# Notebook: minibinder variants against an EthD domain-containing protein from Sporothrix

Target, EthD domain-containing protein: MPLPLQGPAPSGAGKYVKITMFIKKLPDVSQEYFSAYWANNHVAPALRSKTFREKVRRYNQQHITAENRKQAATFGLPVLDYDGVAEFWVDSLDDWISVATDPDLAAAADGDDKNFMVQPVHVMVSFDHLVLGGDEWKPHDEVDSRL

Starting binder, 70 residues: MKKLLKKLEEAFKKGDLDEVEEVLEEMKDNGFDRMTEVLDELEDILGLTAEELSEDVKKIIARVFPSNIV

Predicted structure:
């Protein structure tokens, strides 16, 4: 017999749509180069794009270093073999599609992946269900670009 | 490849945007993986610059070659 449920399944209604992309660095670049390029160079067309700024509510990068993989290995569980995870929050999937297919952004970002990462990316679409942590969570470091 | 470019030119002459998209997808499958490469070939075969392309055509190209922002 299944145990009794303590509440309903979470719903995505009224929540941001979250796009998550898993990426691997080019084999011929260092981890430091990959992270620096991704954080500072790759993002520039997106941050200058009116469509991106209007539609993307939050853009976050998870950087996965060799030290992080070593730390994860101590858990005794399978460790994912990615170098980065991108996260985008948008109001709707249609909004994300309009960003991804915006001609000005596509042209400005054309082929930049070949400078630091391998194709294909792996992607998932989801919504968040916050279990612990408050609305007052803030990054430890401020983003230093006031573009 | 010359056959694909001829098909692309013919689709443009007919104004058949669905066929334009289909030919672009085939070009992608055959090694055109950058928007700028496609735009260069369109300039060569049609005599049009990227700025001279209609918004509908630009949107089709961006659907086939979407942005790589990660």
């Amino acid at each position: 017999m299944p145990l009794p449920l303590q509440g309903p399944a979470p719903s995505g209604a009224g929540k941001y749509v979250k796009i998550t992309m898993f990426i691997k660095k080019l084999p011929d670049v260092s981890q430091e180069y990959f992270s620096a390029y991704w954080a500072n160079n790759h993002v520039a067309p997106a941050l200058r794009s009116k469509t991106f700024r209007e539609k993307v509510r939050r853009y976050n990068q998870q950087h996965i270093t060799a030290e992080n993989r070593k730390q994860a290995a101590t858990f005794g569980l399978p460790v994912l073999d990615y170098d980065g995870v991108a996260e985008f929050w948008v109001d709707s999937l249609d909004d994300w599609i309009s960003v991804a297919t915006d001609p000005d952004l596509a042209a400005a970002a054309d082929g930049d992946d070949k400078n630091f990462m391998v194709q294909p990316v792996h992607v998932m679409v989801s919504f968040d269900h916050l279990v612990l942590g408050g609305d007052e969570w803030k990054p430890h470091d401020e983003v230093d670009s006031r573009l | 490849m010359k056959k694909l470019l001829k098909k692309l030119e013919e689709a443009f002459k007919k104004g058949d945007l669905d066929e334009v998209e289909e030919v672009l997808e085939e070009m992608k499958d055959n090694g055109f993986d950058r928007m700028t490469e496609v735009l260069d070939e369109l300039e060569d075969i049609l005599g049009l610059t990227a700025e001279e392309l209609s918004e509908d055509v630009k949107k089709i190209i961006a659907r086939v070659f979407p942005s790589n922002i990660v």

All structures and outcomes below are computed, not measured: each effect was obtained by comparing how a structure prediction model scored the interface of one variant with that of another.

Variant 1. Asp33Asn, tested on the starting binder, came out level with it in the prediction. Residue 33 lies in the loop leading into the binder's helix 3. There, Asp33 formed a salt bridge with the target's Lys114. Asparagine is close to aspartate in size but carries no charge, and in the model it made no steady contact with the target. Losing the ion pair without a change in predicted affinity suggests that this charge contributed little. The starting binder stayed the reference.

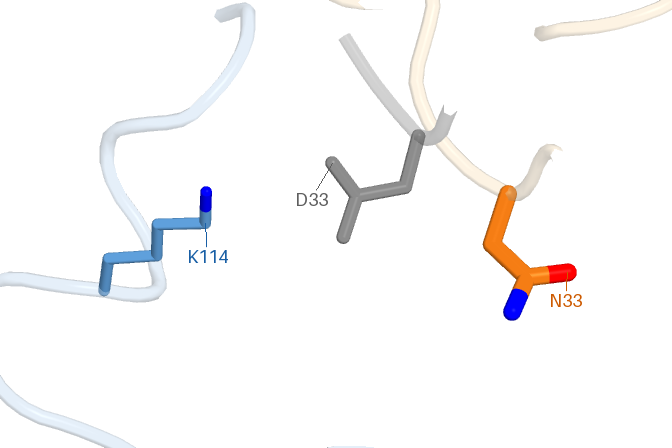
Close-up of Asp33Asn, with the old side chain in gray, the new one in orange and the target's Lys114 in blue. Each close-up shows one of several predicted models, with close polar atoms joined by dashes; the text counts only contacts that most of the models share.

Variant 2. Glu55Met put the variant far ahead of the reference in the prediction. Position 55 is on the binder's helix 4, where the glutamate had no steady contact with the target. The methionine packed against the target's Asp94 and Ile97. A likely reason is that a long, nonpolar side chain suits Ile97 better than a charged one does, and that removing a negative charge near Asp94 also helps. The whole binder shifted in its predicted pose, however, so the gain cannot be assigned to residue 55's own contacts alone. After the shift, the binder's Arg34 formed a salt bridge with the target's Asp110 and no longer sat close to the like-charged Lys114. The binder's Met35 gained packing on Ala100 and Thr101, but lost Ala107 and a backbone hydrogen bond to Asp110. Glu55Met was carried forward as the new reference.

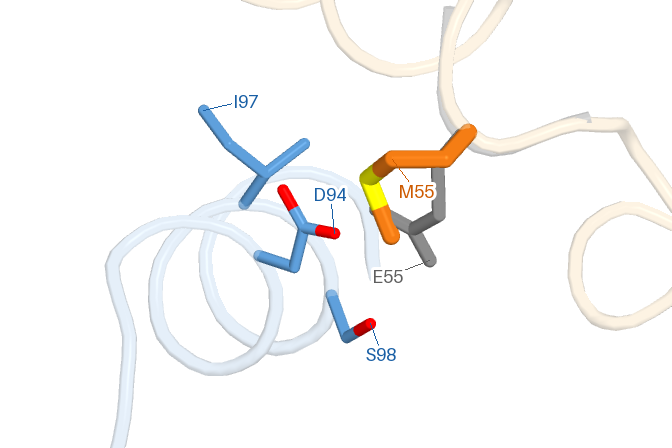
Close-up of Glu55Met, with the old binder laid onto the new pose and the target's Asp94, Ile97 and Ser98 drawn.

Variant 3. With Met35Leu added, predicted affinity was higher than the reference's. Residue 35 is on the binder's helix 3, where the methionine packed on the target's Ala100, Thr101 and Ala106. The leucine kept only the contact with Ala106. Nearby, the binder's Thr36 packed on Asp110, while its Asn68 lost a hydrogen bond to Gln119. Both side chains are nonpolar, and the list of contacts became shorter rather than longer, so the contacts do not explain the gain. The mutation was kept, and the reference now carried Glu55Met and Met35Leu.

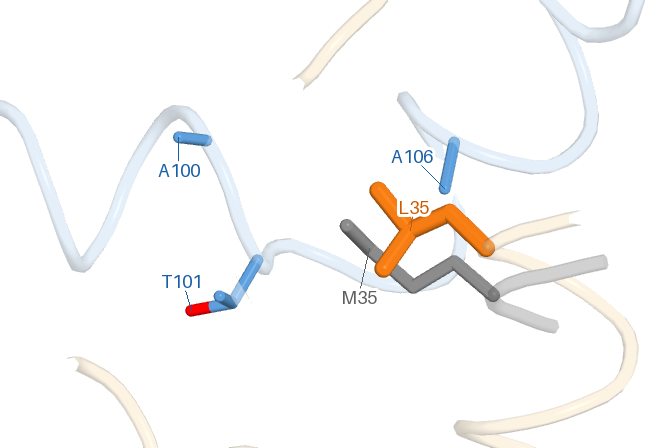
Close-up of Met35Leu, with the target's Ala100, Thr101 and Ala106 drawn.

Variant 4. Leu39Arg fell far behind the reference in the prediction. Leu39, also on the binder's helix 3, packed on the target's Pro103. The arginine still touched that proline, so the loss does not come from a missing contact. More probably, a long, positively charged side chain is a poor replacement for a nonpolar one against proline. The reference was unchanged.

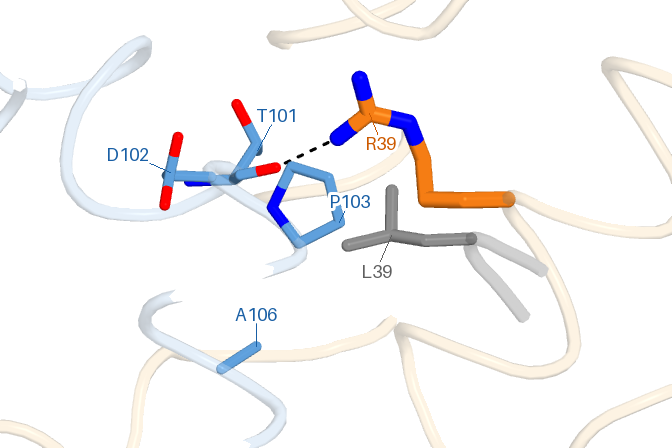
Close-up of Leu39Arg, with the target's Thr101, Asp102, Pro103 and Ala106 drawn.

Variant 5. Lys59Tyr came out ahead of the reference in the prediction. On the binder's helix 4, Lys59 had paired with the target's Asp94 through a salt bridge and packed on Ile97. The tyrosine gave up the charge pair, but its side chain formed hydrogen bonds to both the backbone and the side chain of Asp94. It also packed on Leu93, Asp94 and Ile97. Tyrosine combines a broad aromatic ring with a polar hydroxyl, which probably lets it serve the nonpolar and the acidic neighbors together. This variant became the reference, with Glu55Met, Met35Leu and Lys59Tyr.

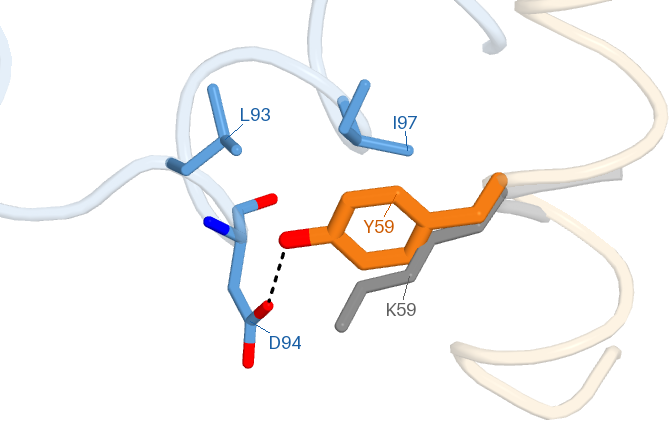
Close-up of Lys59Tyr, with the target's Leu93, Asp94 and Ile97 drawn.

Variant 6. Lys58Arg left predicted affinity about where it was. Next to Tyr59 on helix 4, the binder's Lys58 made only marginal contact with the target's Ile97, Ser98 and Thr101. The arginine side chain reached further into hydrogen bonding, with bonds to the backbone of Ser98 and Thr101 and to the Thr101 side chain. Both residues are long and positively charged, which may be why the exchange was neutral; the added hydrogen bonds brought no visible gain. The mutation was not carried forward.

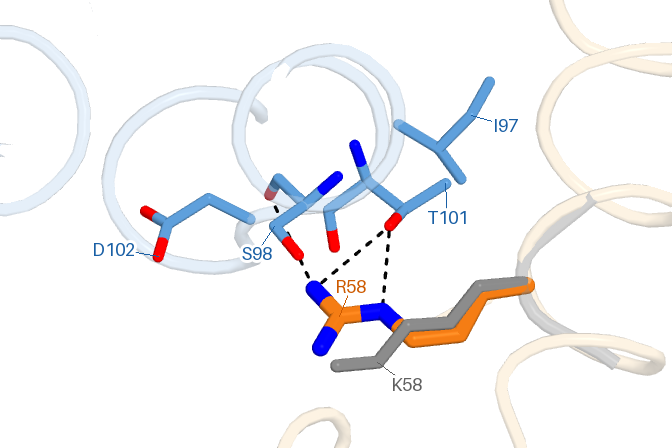
Close-up of Lys58Arg, with the target's Ile97, Ser98, Thr101 and Asp102 drawn.

Variant 7. Thr36Ala and the reference were about equal in the prediction. Thr36, on the binder's helix 3, packed on the target's Ala106, Ala107 and Asp110, and the alanine packed on the same three residues. The threonine's hydroxyl therefore seems to add little here, and a small side chain is enough. The reference kept its threonine.

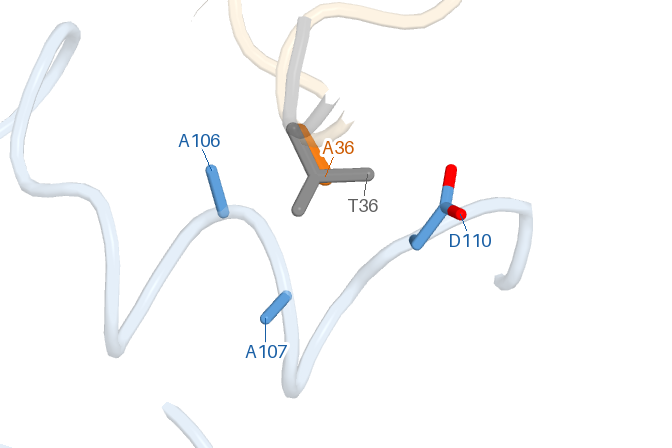
Close-up of Thr36Ala, with the target's Ala106, Ala107 and Asp110 drawn.

Variant 8. For Ile45Val, the prediction showed no real difference from the reference. Position 45 is on the binder's helix 3, but neither the isoleucine nor the valine had a steady contact with the target. The mutation trims a nonpolar side chain slightly and keeps its character, so a neutral result away from the interface is unsurprising. The reference stood.

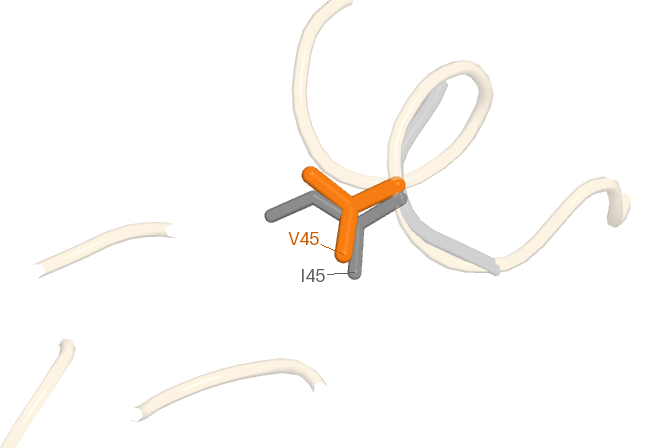
Close-up of Ile45Val, a binder position with no target residue close enough to be drawn.

Variant 9. Ala62Glu lowered predicted affinity. Ala62, on the binder's helix 4, packed on the target's Ile97, and the glutamate did so too. Contacts elsewhere were rearranged: the binder's Thr36 gained a hydrogen bond to Asp110, Asn68 packed on Asp113, and Ile69 exchanged Ala109 for Trp96. The likely problem is a larger, negatively charged side chain where a small nonpolar one had faced an isoleucine. Ala62 was retained.

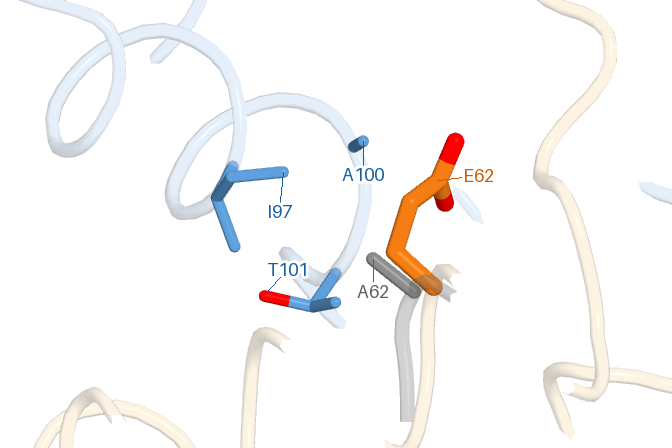
Close-up of Ala62Glu, with the target's Ile97, Ala100 and Thr101 drawn.

Variant 10. Lys58Ile was predicted to bind far more weakly than the reference. This was the second mutation tried at position 58, and here the charge was lost. The isoleucine packed on the target's Ile97 and Thr101, which the lysine had hardly touched. Meanwhile the binder's Met55 lost its packing on Ile97 and its Ile61 lost Thr101, though Asn68 gained contact with Asp113. Since arginine was tolerated at this position, the drop may reflect the loss of a long, charged side chain, and the new nonpolar contacts did not make up for it. Lys58 stayed.

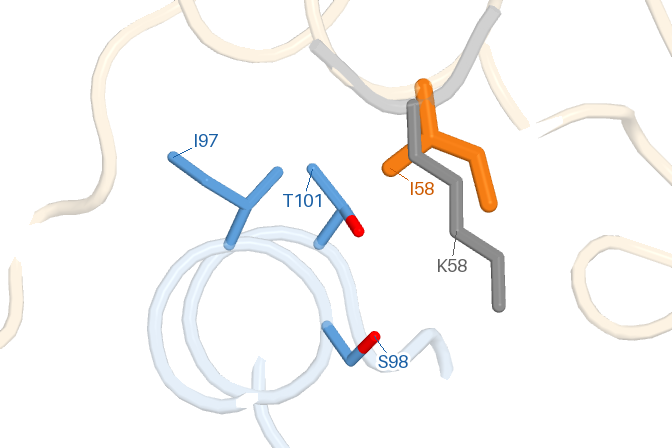
Close-up of Lys58Ile, with the target's Ile97, Ser98 and Thr101 drawn.

Variant 11. Arg34Phe came out behind the reference in the prediction. Arg34 sits in the loop before the binder's helix 3 and formed a salt bridge with the target's Asp110. The phenylalanine could only pack on that aspartate. The binder gained backbone hydrogen bonds to Asp110 from Leu35 and Thr36, plus one from the Thr36 side chain, yet predicted affinity still fell. An aromatic ring cannot neutralize an acid, which probably accounts for the loss. Arg34 remained in the reference.

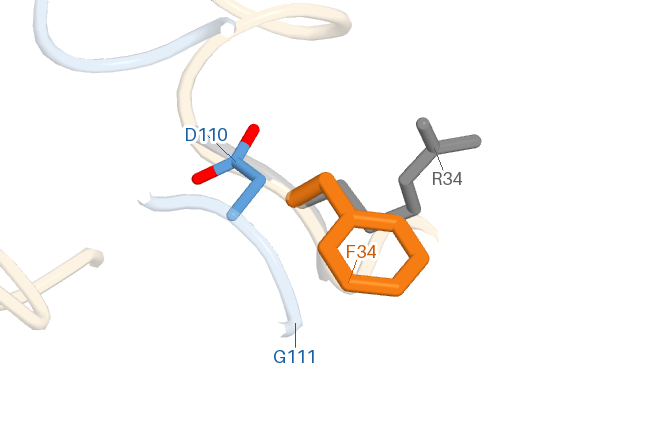
Close-up of Arg34Phe, with the target's Asp110 and Gly111 drawn.

Variant 12. Tyr59Leu gave a lower predicted affinity than the reference. It replaced the tyrosine introduced in variant 5 with a purely nonpolar side chain. The tyrosine had packed on the target's Leu93, Asp94 and Ile97 and hydrogen-bonded to Asp94; the leucine kept only the packing on Ile97. Leucine has no polar group to offer Asp94, so nonpolar contact alone seems insufficient at this position. Tyr59 was kept.

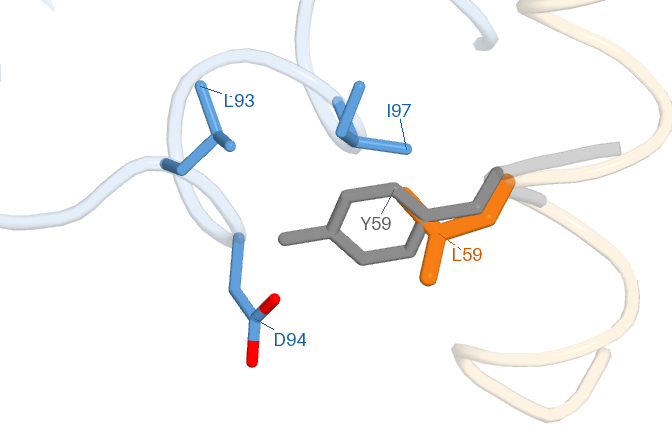
Close-up of Tyr59Leu, with the target's Leu93, Asp94 and Ile97 drawn.

Variant 13. Ala62Pro trailed the reference by a wide margin in the prediction. At this helix 4 position, the alanine's packing on the target's Ile97 was replaced by packing on Thr101. Proline is nonpolar, so polarity is not the issue; its ring fits poorly within a helix, and a disturbed helix 4 is the probable cause. The alanine stayed in place.

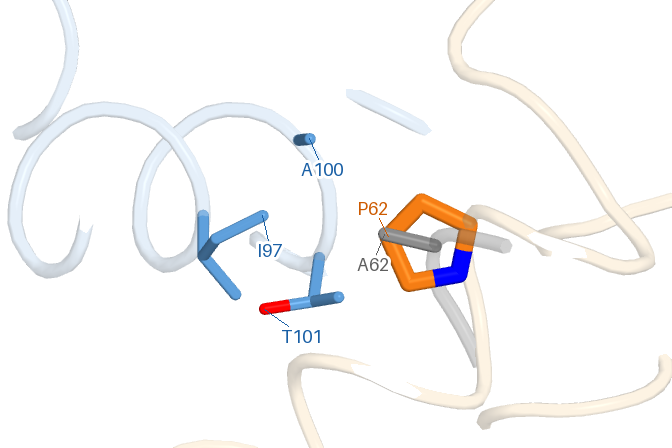
Close-up of Ala62Pro, with the target's Ile97, Ala100 and Thr101 drawn.

Variant 14. Asn68Leu reduced predicted affinity. Asn68 is in the binder's C-terminal loop, where it lightly brushed several target residues: His42, Ala109, Asp110, Gly111, Asp113 and Gln119. The leucine packed more firmly, on Leu105, Ala106 and Asp110. Around it, the binder's Ser67 exchanged Ala100 for Met21, Ile69 exchanged Ala109 for His42, and Thr36 lost Asp110, while Leu35 gained a backbone hydrogen bond to Asp110. A nonpolar side chain is probably less at ease than asparagine among so many polar neighbors. The reference was unchanged.

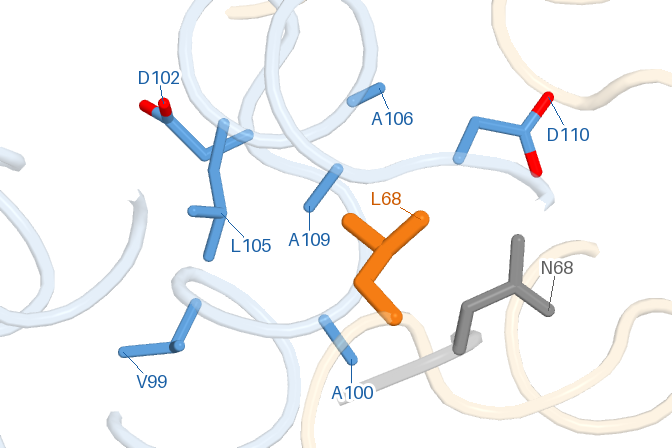
Close-up of Asn68Leu, with the target's Val99, Ala100, Asp102, Leu105, Ala106, Ala109 and Asp110 drawn.

Variant 15. Ser67Gly ranked behind the reference in predicted affinity. Ser67, in the same C-terminal loop of the binder, packed on the target's Ala100, whereas the glycine scarcely met it. The binder's Thr36 also lost its packing on Ala107. Glycine has no side chain to fill the space, so the loss of even a small contact is a plausible reason. Ser67 was kept.

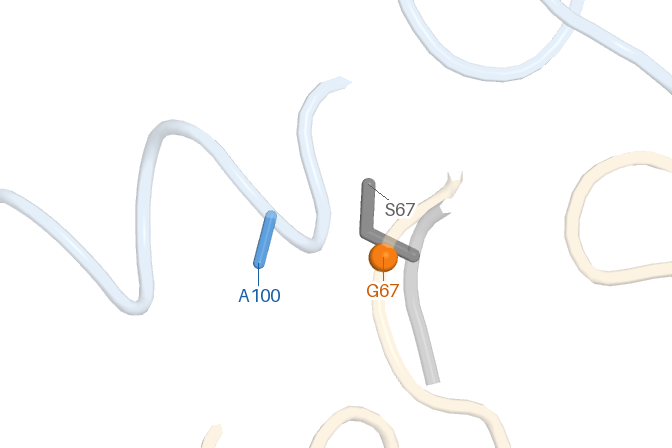
Close-up of Ser67Gly, with the target's Ala100 drawn.

Variant 16. Val70Ala held level with the reference in the prediction. Val70 is the binder's last residue. Its side chain packed on the target's Ile23, His42, Phe116 and Met117, and its backbone hydrogen-bonded to Trp38, His42 and Tyr59. The alanine kept all three backbone bonds but packed only on Met117, while the binder's Asn68 gained contact with Asp113. The preserved backbone bonds may be what matters most here. Val70 stayed in the reference.

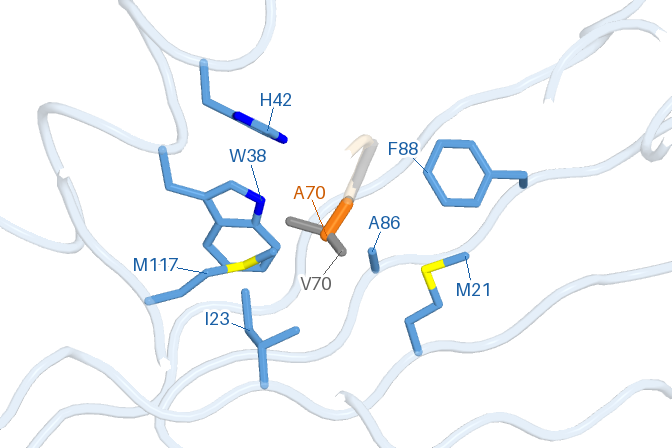
Close-up of Val70Ala, with the target's Met21, Ile23, Trp38, His42, Ala86, Phe88 and Met117 drawn.

Variant 17. Leu39Ala brought predicted affinity down. As in variant 4, the new residue on helix 3 still packed on the target's Pro103. The binder's Leu35 gained Thr101, Thr36 exchanged Asp110 for Pro103, and Asn68 gained Asp113. Alanine is nonpolar but much smaller than leucine, so the loss probably reflects reduced nonpolar bulk. Leu39 was retained.

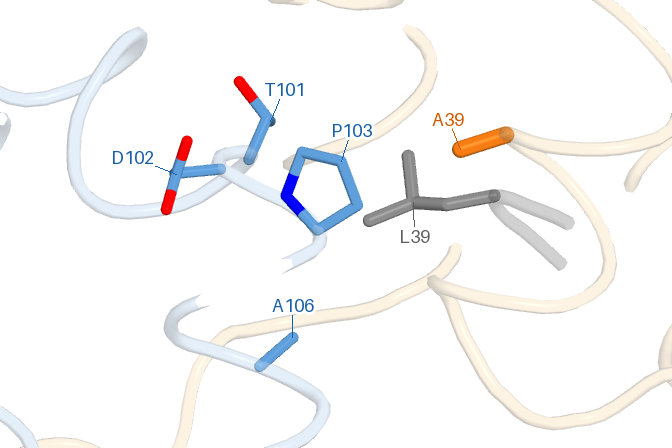
Close-up of Leu39Ala, with the target's Thr101, Asp102, Pro103 and Ala106 drawn.

The overall best was variant 5, which carries Glu55Met, Met35Leu and Lys59Tyr and is predicted to bind far better than the starting binder.

Final binder: MKKLLKKLEEAFKKGDLDEVEEVLEEMKDNGFDRLTEVLDELEDILGLTAEELSMDVKYIIARVFPSNIV

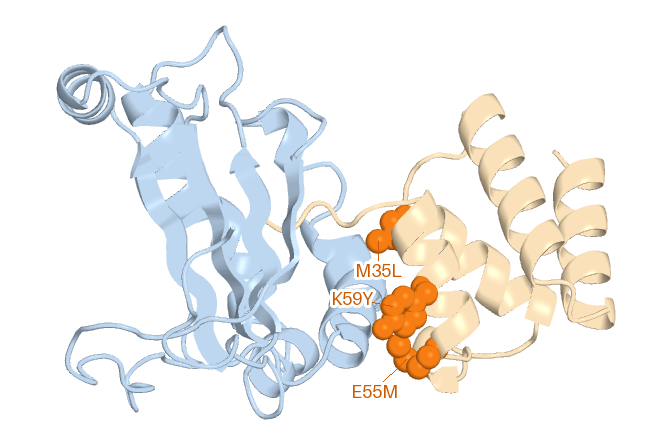
The whole final complex, with the target in pale blue, the binder in pale orange and the side chains that differ from the start as orange spheres.

What this target wants from a binder, as far as the predictions favor one choice over another, is a mostly nonpolar surface with a few well-placed polar groups. On the binder's helix 4, position 55 favors methionine over glutamate near the target's Asp94 and Ile97, though the accompanying shift in pose blurs the cause. Position 59 favors tyrosine, which can both pack and hydrogen-bond at Asp94; lysine and leucine each ranked lower. Position 62 favors a small alanine, and both glutamate and proline are best avoided. Position 58 accepts lysine or arginine but not isoleucine.

On helix 3, position 39 calls for a full-sized nonpolar side chain against the target's Pro103, since both arginine and alanine lost ground. Leucine is favored over methionine at position 35, for reasons the contacts leave open. Just before that helix, Arg34 is worth keeping opposite the target's Asp110. In the C-terminal loop, the predictions favor keeping Ser67 and Asn68, while position 70 tolerates alanine as long as its backbone hydrogen bonds remain. Positions 33, 36 and 45 appear tolerant of the single mutations tried, so they offer some freedom but no demonstrated gain.